The target is IMP dehydrogenase from Legionella.

Target sequence: MEIKEAMTENPTYCHPDSTLRELAKVMKSLDTGVIPIGDGEKLHGIVTDRDITLSLAEEAHPDQTKARDIMHKGVYYCYEEDTIEKAAQDMSKLQVRRLIVLDNEKNKKMVGILSIGDIARATHDKQTCGKVINQVSEERQSAH

Starting nanobody, numbered sequentially along the chain: EVQLVESGGGLVQAGGSLRLSCVASGISISSDQVAWYRQPPGNERDWVATIVSKAKLYADSVKGRFTVSRDNAKNTLYLQMNSLEPEDTATYYCWDHRNNIWGQGTLVTVSS

Predicted starting complex, target first:
Amino acid sequence: MEIKEAMTENPTYCHPDSTLRELAKVMKSLDTGVIPIGDGEKLHGIVTDRDITLSLAEEAHPDQTKARDIMHKGVYYCYEEDTIEKAAQDMSKLQVRRLIVLDNEKNKKMVGILSIGDIARATHDKQTCGKVINQVSEERQSAH
Amino acid sequence: EVQLVESGGGLVQAGGSLRLSCVASGISISSDQVAWYRQPPGNERDWVATIVSKAKLYADSVKGRFTVSRDNAKNTLYLQMNSLEPEDTATYYCWDHRNNIWGQGTLVTVSS
């Protein structure tokens, strides 16, 4: 199964100058916990609802703090014609729960996002999904 | 064929107002993320405003002065620009995220 068959297509993204309040409104409106950050030409990073929550706990001003101030710049990529099995291996190796999906290496156009949940729904392979979920969950707890 | 066409640009004095339109044809933008960008002369394209579902997002430089809106029945994105300043001089472009399509642009010149 190719990644393009399992991915979330055409993810909404926000400009790096978007405020935390604006990002939260978009997350609520789209019922998503992750927003890619970029403009019409480049992806710059991602922001999660956890990132916003932690920033507010550190007393960030929701109308003055920008996506670029809190986003994760080191996003990891895969290509839409790659297999979901390769993507699961990459998530495990990189200790990430999501990959940004590009059309191909030449164009590097963002066409989707692939999550552990997307893989689980597409494969029905509990053993493959269980390995990725366990490794990512353990690393999150350790990274505190 | 799919295209976005901006209009409403022109020459205006500082403090004045303009309303830009972006009409989509060949696609529906009613549920899309759509945005306005601008390119000042000799500079890179800057983000101005975005509509995502019910949320409206603005660059700091235009907050309180510009209002983005969408008329789904007319398949049209709008930008109401008030209290224009010479720094707002640029070619304004609309952009549809879903299809990654830009319009041709409409020039706004704000004289002092």

All structures and all changes in binding described here are computational predictions, and none has been checked by experiment.

Trial 1 makes two substitutions in the nanobody, L57N in CDR2 and R98T in CDR3. The starting design, which serves as the reference, cannot be placed reliably on the target, so the contacts of its residues are unknown. The variant is predicted to bind worse. Its placement is also uncertain, leaving the result unexplained.

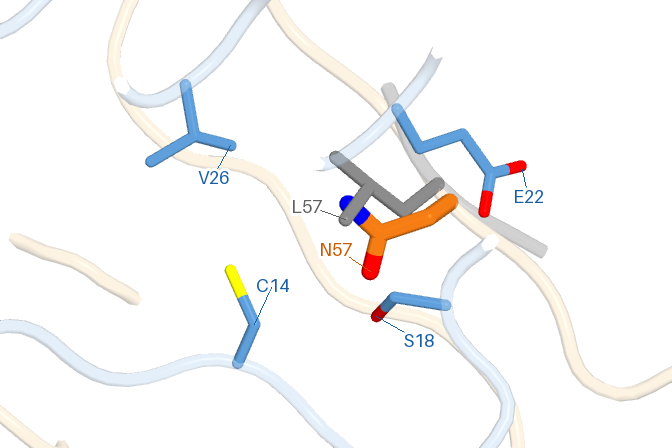
L57N is shown with target C14, S18, E22 and V26, with the old side chain in gray, the new one in orange and target residues in blue. Here and below, any dashes link polar atoms that lie close in one sampled model; the text follows the consensus of the predictions, so the two can differ.

Trial 2 combines L57Y in CDR2 with H97L and R98Y in CDR3, introducing two tyrosines and removing a positive charge. The variant scores below the reference, and no dependable binding geometry emerges.

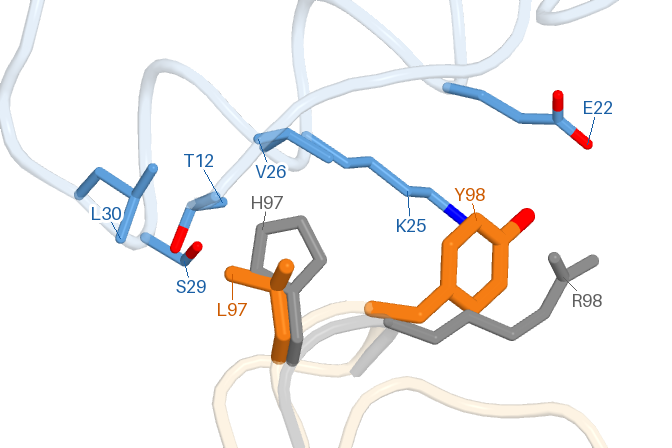
H97L and R98Y are shown with target T12, E22, K25, V26, S29 and L30.

Trial 3 introduces V52E and K54R in CDR2 and R98K in CDR3, replacing a hydrophobic residue with an acid and exchanging two basic residues. Predicted binding is reduced. With the interface unresolved, no single substitution can be blamed.

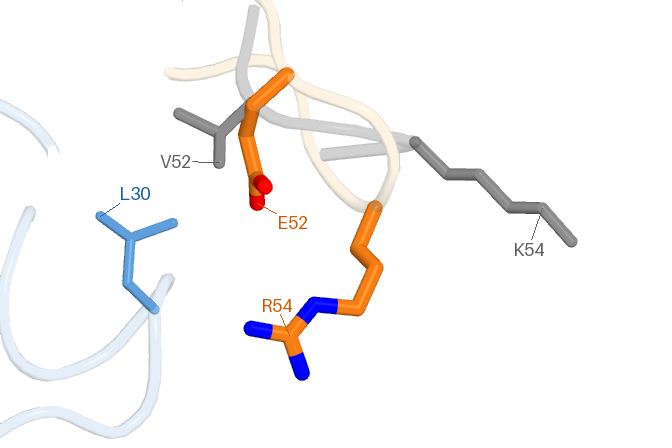
V52E and K54R are shown with target L30.

Trial 4 tests L57Y alone, placing an aromatic ring at this aliphatic CDR2 position. The substitution is predicted to impair binding. Tyrosine may be too bulky here, although there are no reliable contacts to support that reading.

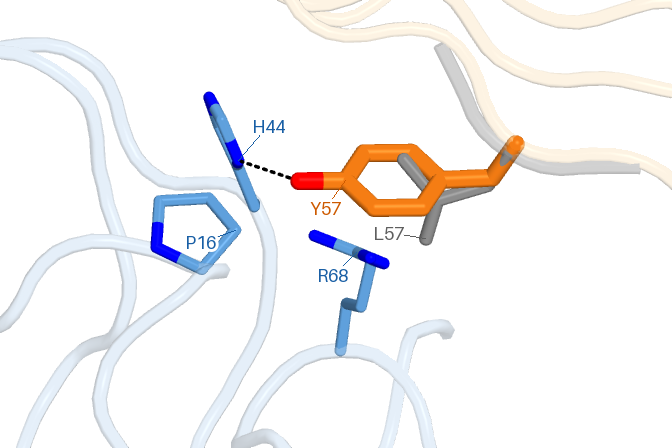
L57Y is shown with target P16, H44 and R68.

Trial 5 joins S53Y and L57K in CDR2 to H97L in CDR3. The combination is predicted to bind worse than the reference, and where it sits on the target remains unclear.

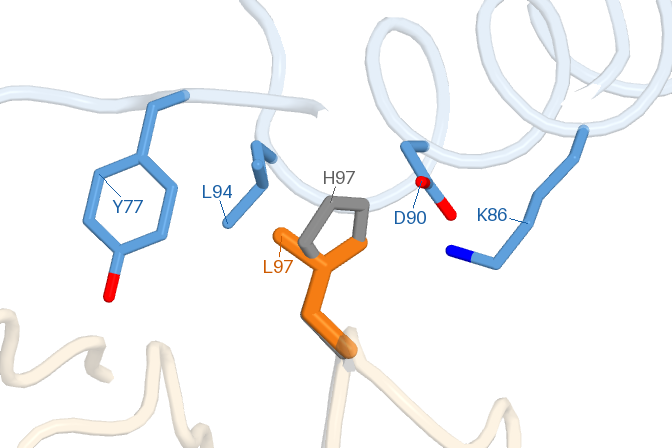
H97L is shown with target Y77, K86, D90 and L94.

Trial 6 makes L57T alone, giving CDR2 a smaller, branched side chain with a hydroxyl group. Predicted binding is essentially unchanged, and the substitution is not carried forward. This variant can nevertheless be positioned on the target, with T57 resting against the target's helical residue E22.

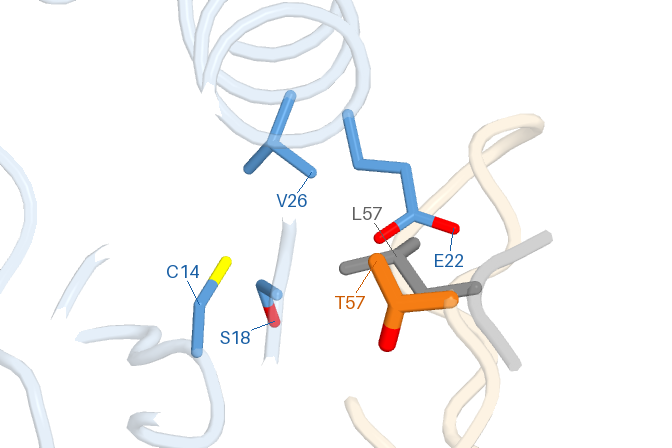
L57T is shown with target C14, S18, E22 and V26.

Trial 7 introduces K56I in CDR2 with H97F and R98S in CDR3, removing two positive charges and adding hydrophobic surface. The variant scores below the reference. Its modelled complex is too uncertain to suggest why.

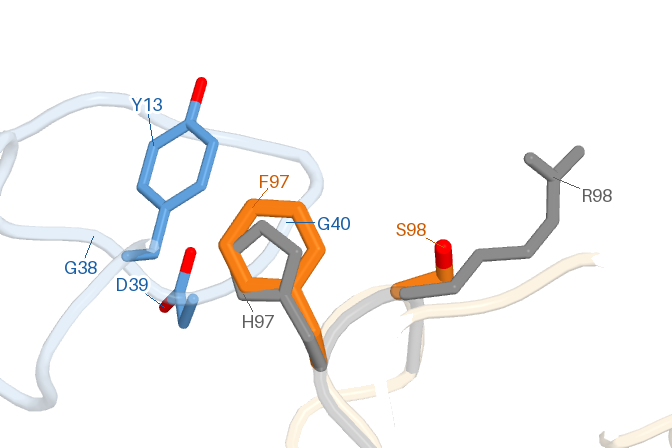
H97F and R98S are shown with target Y13, G38, D39 and G40.

Trial 8 tests S53F, exchanging a small polar CDR2 residue for a large aromatic one. Predicted binding is reduced. No contacts can be assigned, but either the added bulk or the missing hydroxyl could be responsible.

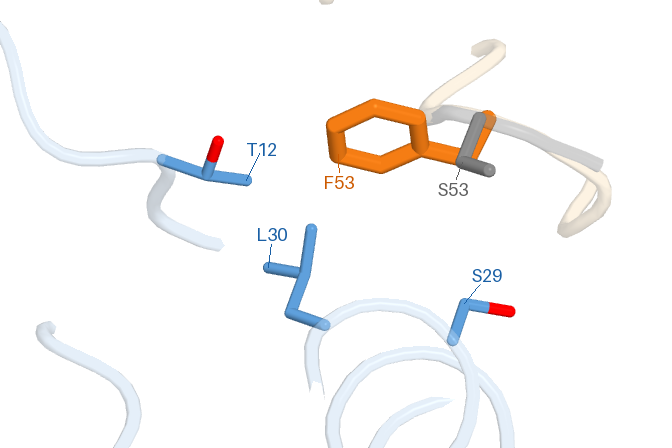
S53F is shown with target T12, S29 and L30.

Trial 9 alters all three loops, with Q33S in CDR1, L57R in CDR2 and N100D in CDR3. Together they are predicted to impair binding, and they yield no interpretable interface. The starting design remains the reference.

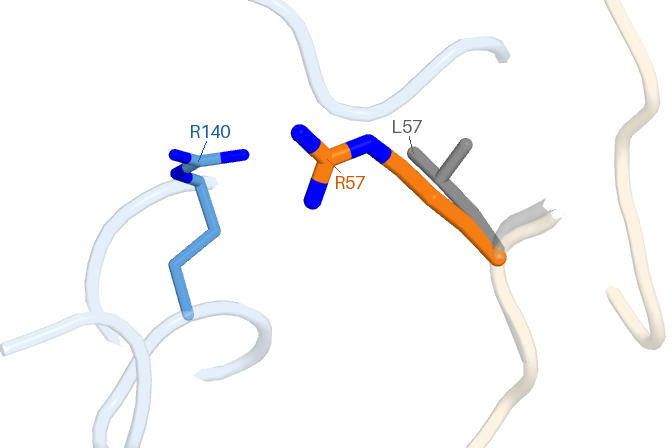
L57R is shown with target R140.

Trial 10 enlarges two CDR2 side chains through A55V and Y58W. The pair is predicted to improve binding, and the variant becomes the reference. The nanobody now has a defined position, in which V55 lies against K25 and V26 of a target helix and the backbone of W58 forms a hydrogen bond with target E22. Valine plausibly suits the nonpolar patch formed by V26 and the aliphatic stem of K25, though its contribution cannot be separated from that of the tryptophan.

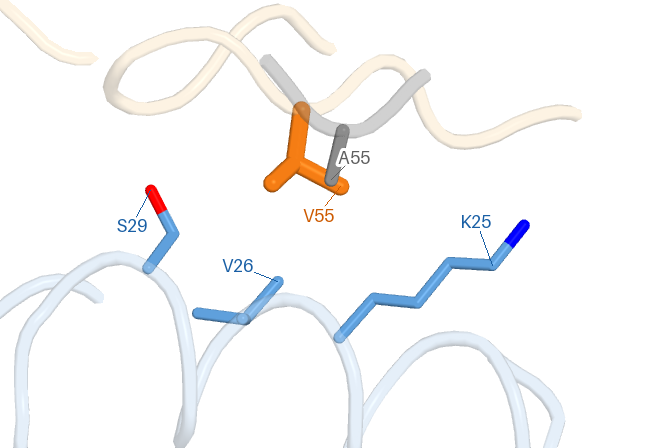
A55V is shown with target K25, V26 and S29.

Trial 11 makes V52I and L57T in CDR2 and H97N in CDR3. In the reference, V52 touches target T12 and V26, while L57 touches target C14, E22 and V26. H97 rests on target Y13 and hydrogen bonds to the backbone of target P11. The variant scores above the reference, and all three substitutions are carried forward. I52 keeps its partners and also reaches target L30, T57 retains only E22, and N97 preserves both interactions of the histidine. The extra carbon of isoleucine may fill the space beside the helix more completely. L57T alone was neutral in the starting design, which points tentatively to position 52 or 97 as the source of the gain.

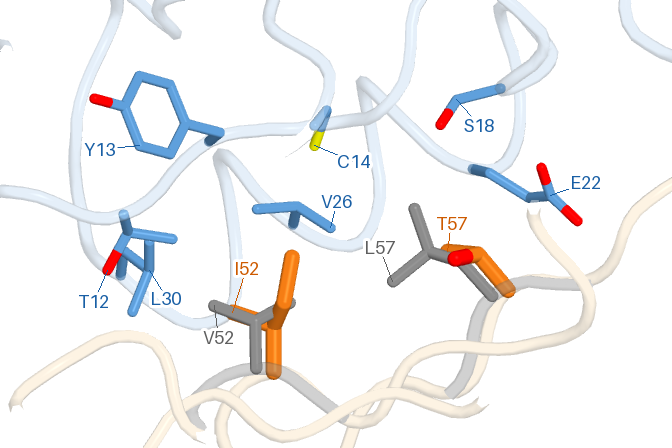
V52I and L57T are shown with target T12, C14, E22, V26 and L30.

Trial 12 combines Q33L in CDR1 with V55Q and W58Y in CDR2. Q33 touches target T12 and hydrogen bonds to the backbone of target Y13, V55 covers target K25 and V26, and the W58 backbone bonds to target E22. The variant is predicted to bind far worse and can no longer be placed with confidence. Leucine cannot reproduce a glutamine side-chain hydrogen bond, and position 55 turns polar beside a nonpolar patch. Either change could contribute, as could the smaller ring at 58.

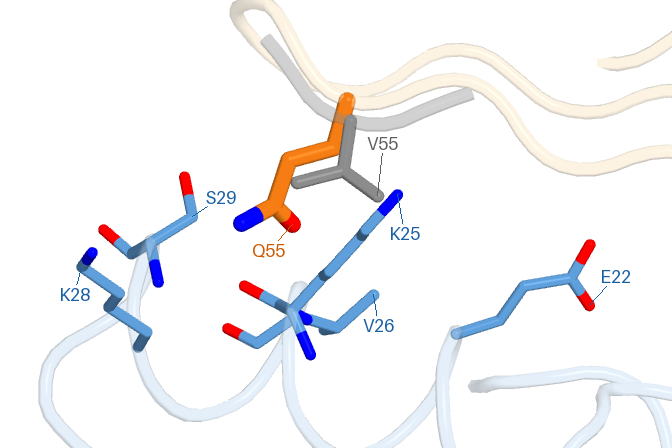
V55Q is overlaid on the reference complex with target E22, K25, V26, K28 and S29.

Trial 13 introduces S28D in CDR1 and S53P in CDR2. S28 has no consistent partner on the target, whereas S53 hydrogen bonds to target S29. Predicted binding is reduced. Neither new residue makes a lasting contact, and the bond from the W58 backbone to target E22 disappears. Proline is the likelier cause, since it lacks the hydroxyl and constrains the loop, but an effect of the added charge is not excluded.

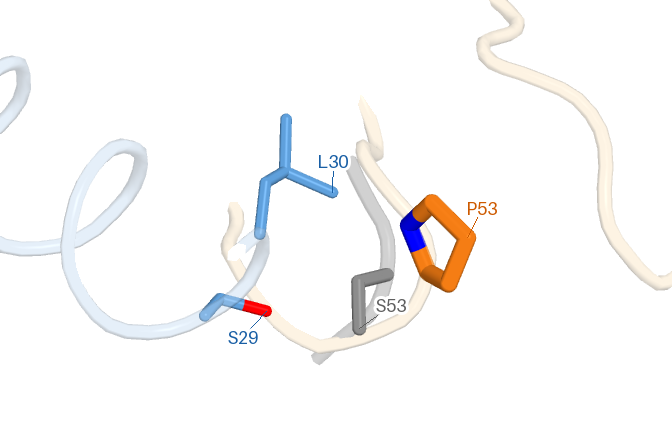
S53P is shown with target S29 and L30.

Trial 14 tests I52R alone, at the CDR2 position that contacts target T12, V26 and L30. The variant scores far below the reference, and its position on the target becomes uncertain. A long, charged side chain probably cannot fit this largely nonpolar site without crowding it or shedding its surrounding water at a high cost.

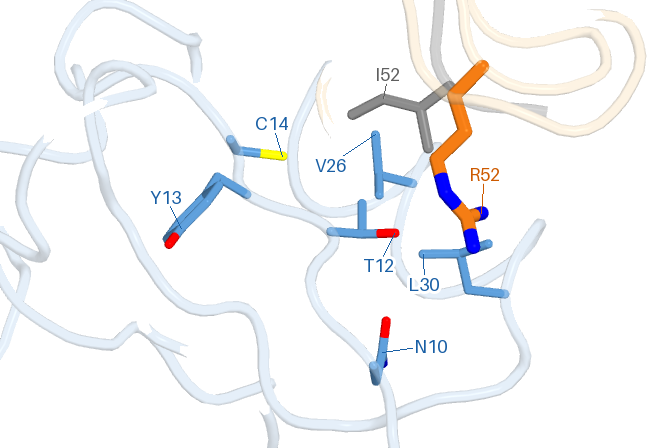
I52R is overlaid on the reference complex with target N10, T12, Y13, C14, V26 and L30.

Trial 15 pairs I52V with S53L, changing both the residue that meets target T12, V26 and L30 and its neighbor that bonds to target S29. The pair is predicted to impair binding severely. V52 still touches T12 and L30 but misses V26, and L53 lies against S29 and L30 without a hydrogen bond. The W58 backbone again loses target E22. Leucine's added packing apparently does not compensate for these losses, although the two substitutions are not separated.

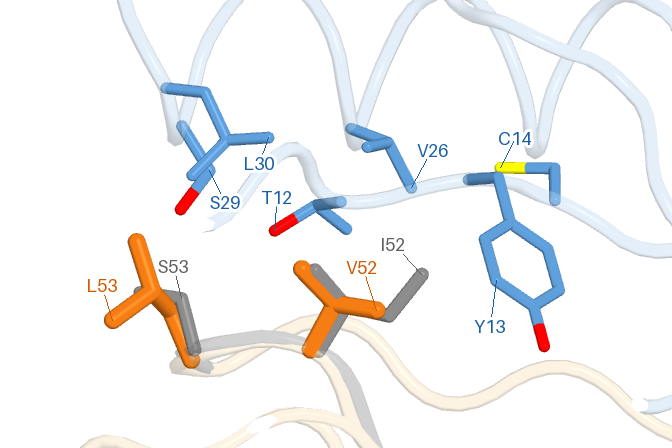
I52V and S53L are shown with target T12, V26, S29 and L30.

Trial 16 makes V55S in CDR2, where valine sits against target K25 and V26. The variant is predicted to bind worse, so the design from trial 11 remains the reference. S55 still touches V26 and gains a hydrogen bond to the K25 backbone. Nonpolar coverage of this helix therefore seems to be worth more than an extra polar interaction.

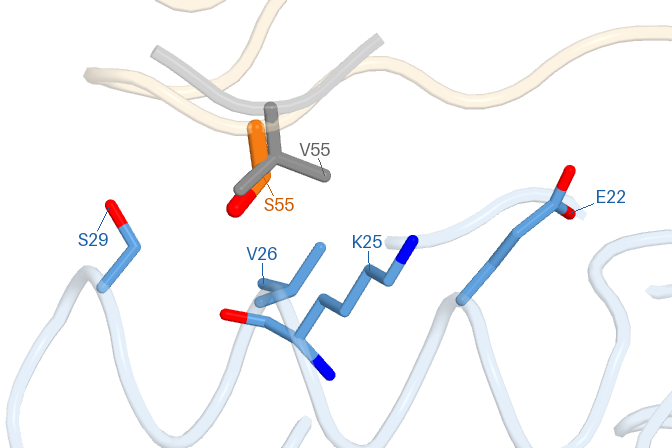
V55S is shown with target E22, K25, V26 and S29.

Trial 17 introduces N100R in CDR3, where asparagine touches target K109. Predicted binding is improved, and the substitution is kept. R100 lies against target N10 and E41 and hydrogen bonds to the backbone of target M110. Elsewhere, nanobody Y37 gains a hydrogen bond to target D39, and nanobody W95 gains one to target Y13 along with a contact to E41. Arginine's reach probably helps seat this side of the nanobody, and its charge may suit the acidic surroundings, although no salt bridge is seen for it. The W58 backbone bond to target E22 is lost here too, so its loss alone is unlikely to explain trials 13 and 15.

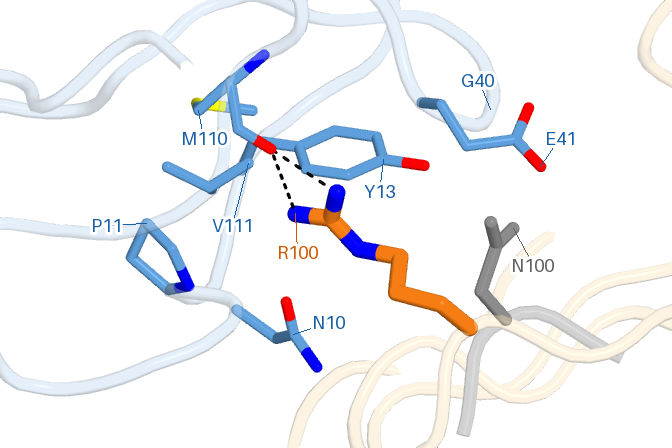
N100R is shown with target N10, Y13, G40, E41 and M110.

The best design overall is that of trial 17, which carries V52I, A55V, L57T, Y58W, H97N and N100R. It is predicted to bind far better than the starting nanobody, and its interface is modelled with confidence.

Final sequence: EVQLVESGGGLVQAGGSLRLSCVASGISISSDQVAWYRQPPGNERDWVATIISKVKTWADSVKGRFTVSRDNAKNTLYLQMNSLEPEDTATYYCWDNRNRIWGQGTLVTVSS

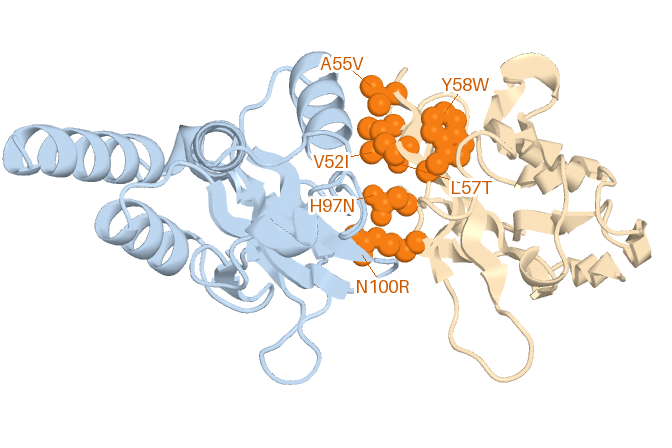
The final complex is shown with the target in pale blue, the nanobody in pale orange and the side chains that differ from the start as orange spheres.

Against this target, the predictions favor a CDR2 that presents branched hydrophobic side chains to the target's helical face from E22 to L30. Isoleucine at 52 spans target T12, V26 and L30, and valine at 55 covers target K25 and V26, with each preference supported by a single substitution. Between them, a small hydrogen-bonding serine at 53 suits target S29. T57 and W58 accompany the gains but have no demonstrated benefit of their own.

Along the neighboring target loops, the predictions favor polar side chains that reach the backbone: glutamine at 33 for target Y13, asparagine at 97 for target N10 and P11, and arginine at 100 for target M110. Only the arginine is tested in isolation. Nanobody Y37 and W95 add hydrogen bonds, W47 rests on target H15 and D17, and D60 forms a salt bridge with target K66, though none of these four nanobody positions is varied. The predictions disfavor charge at 52, bulky residues or proline at 53, polar residues at 55 and, at least in the starting design, asparagine or tyrosine at 57.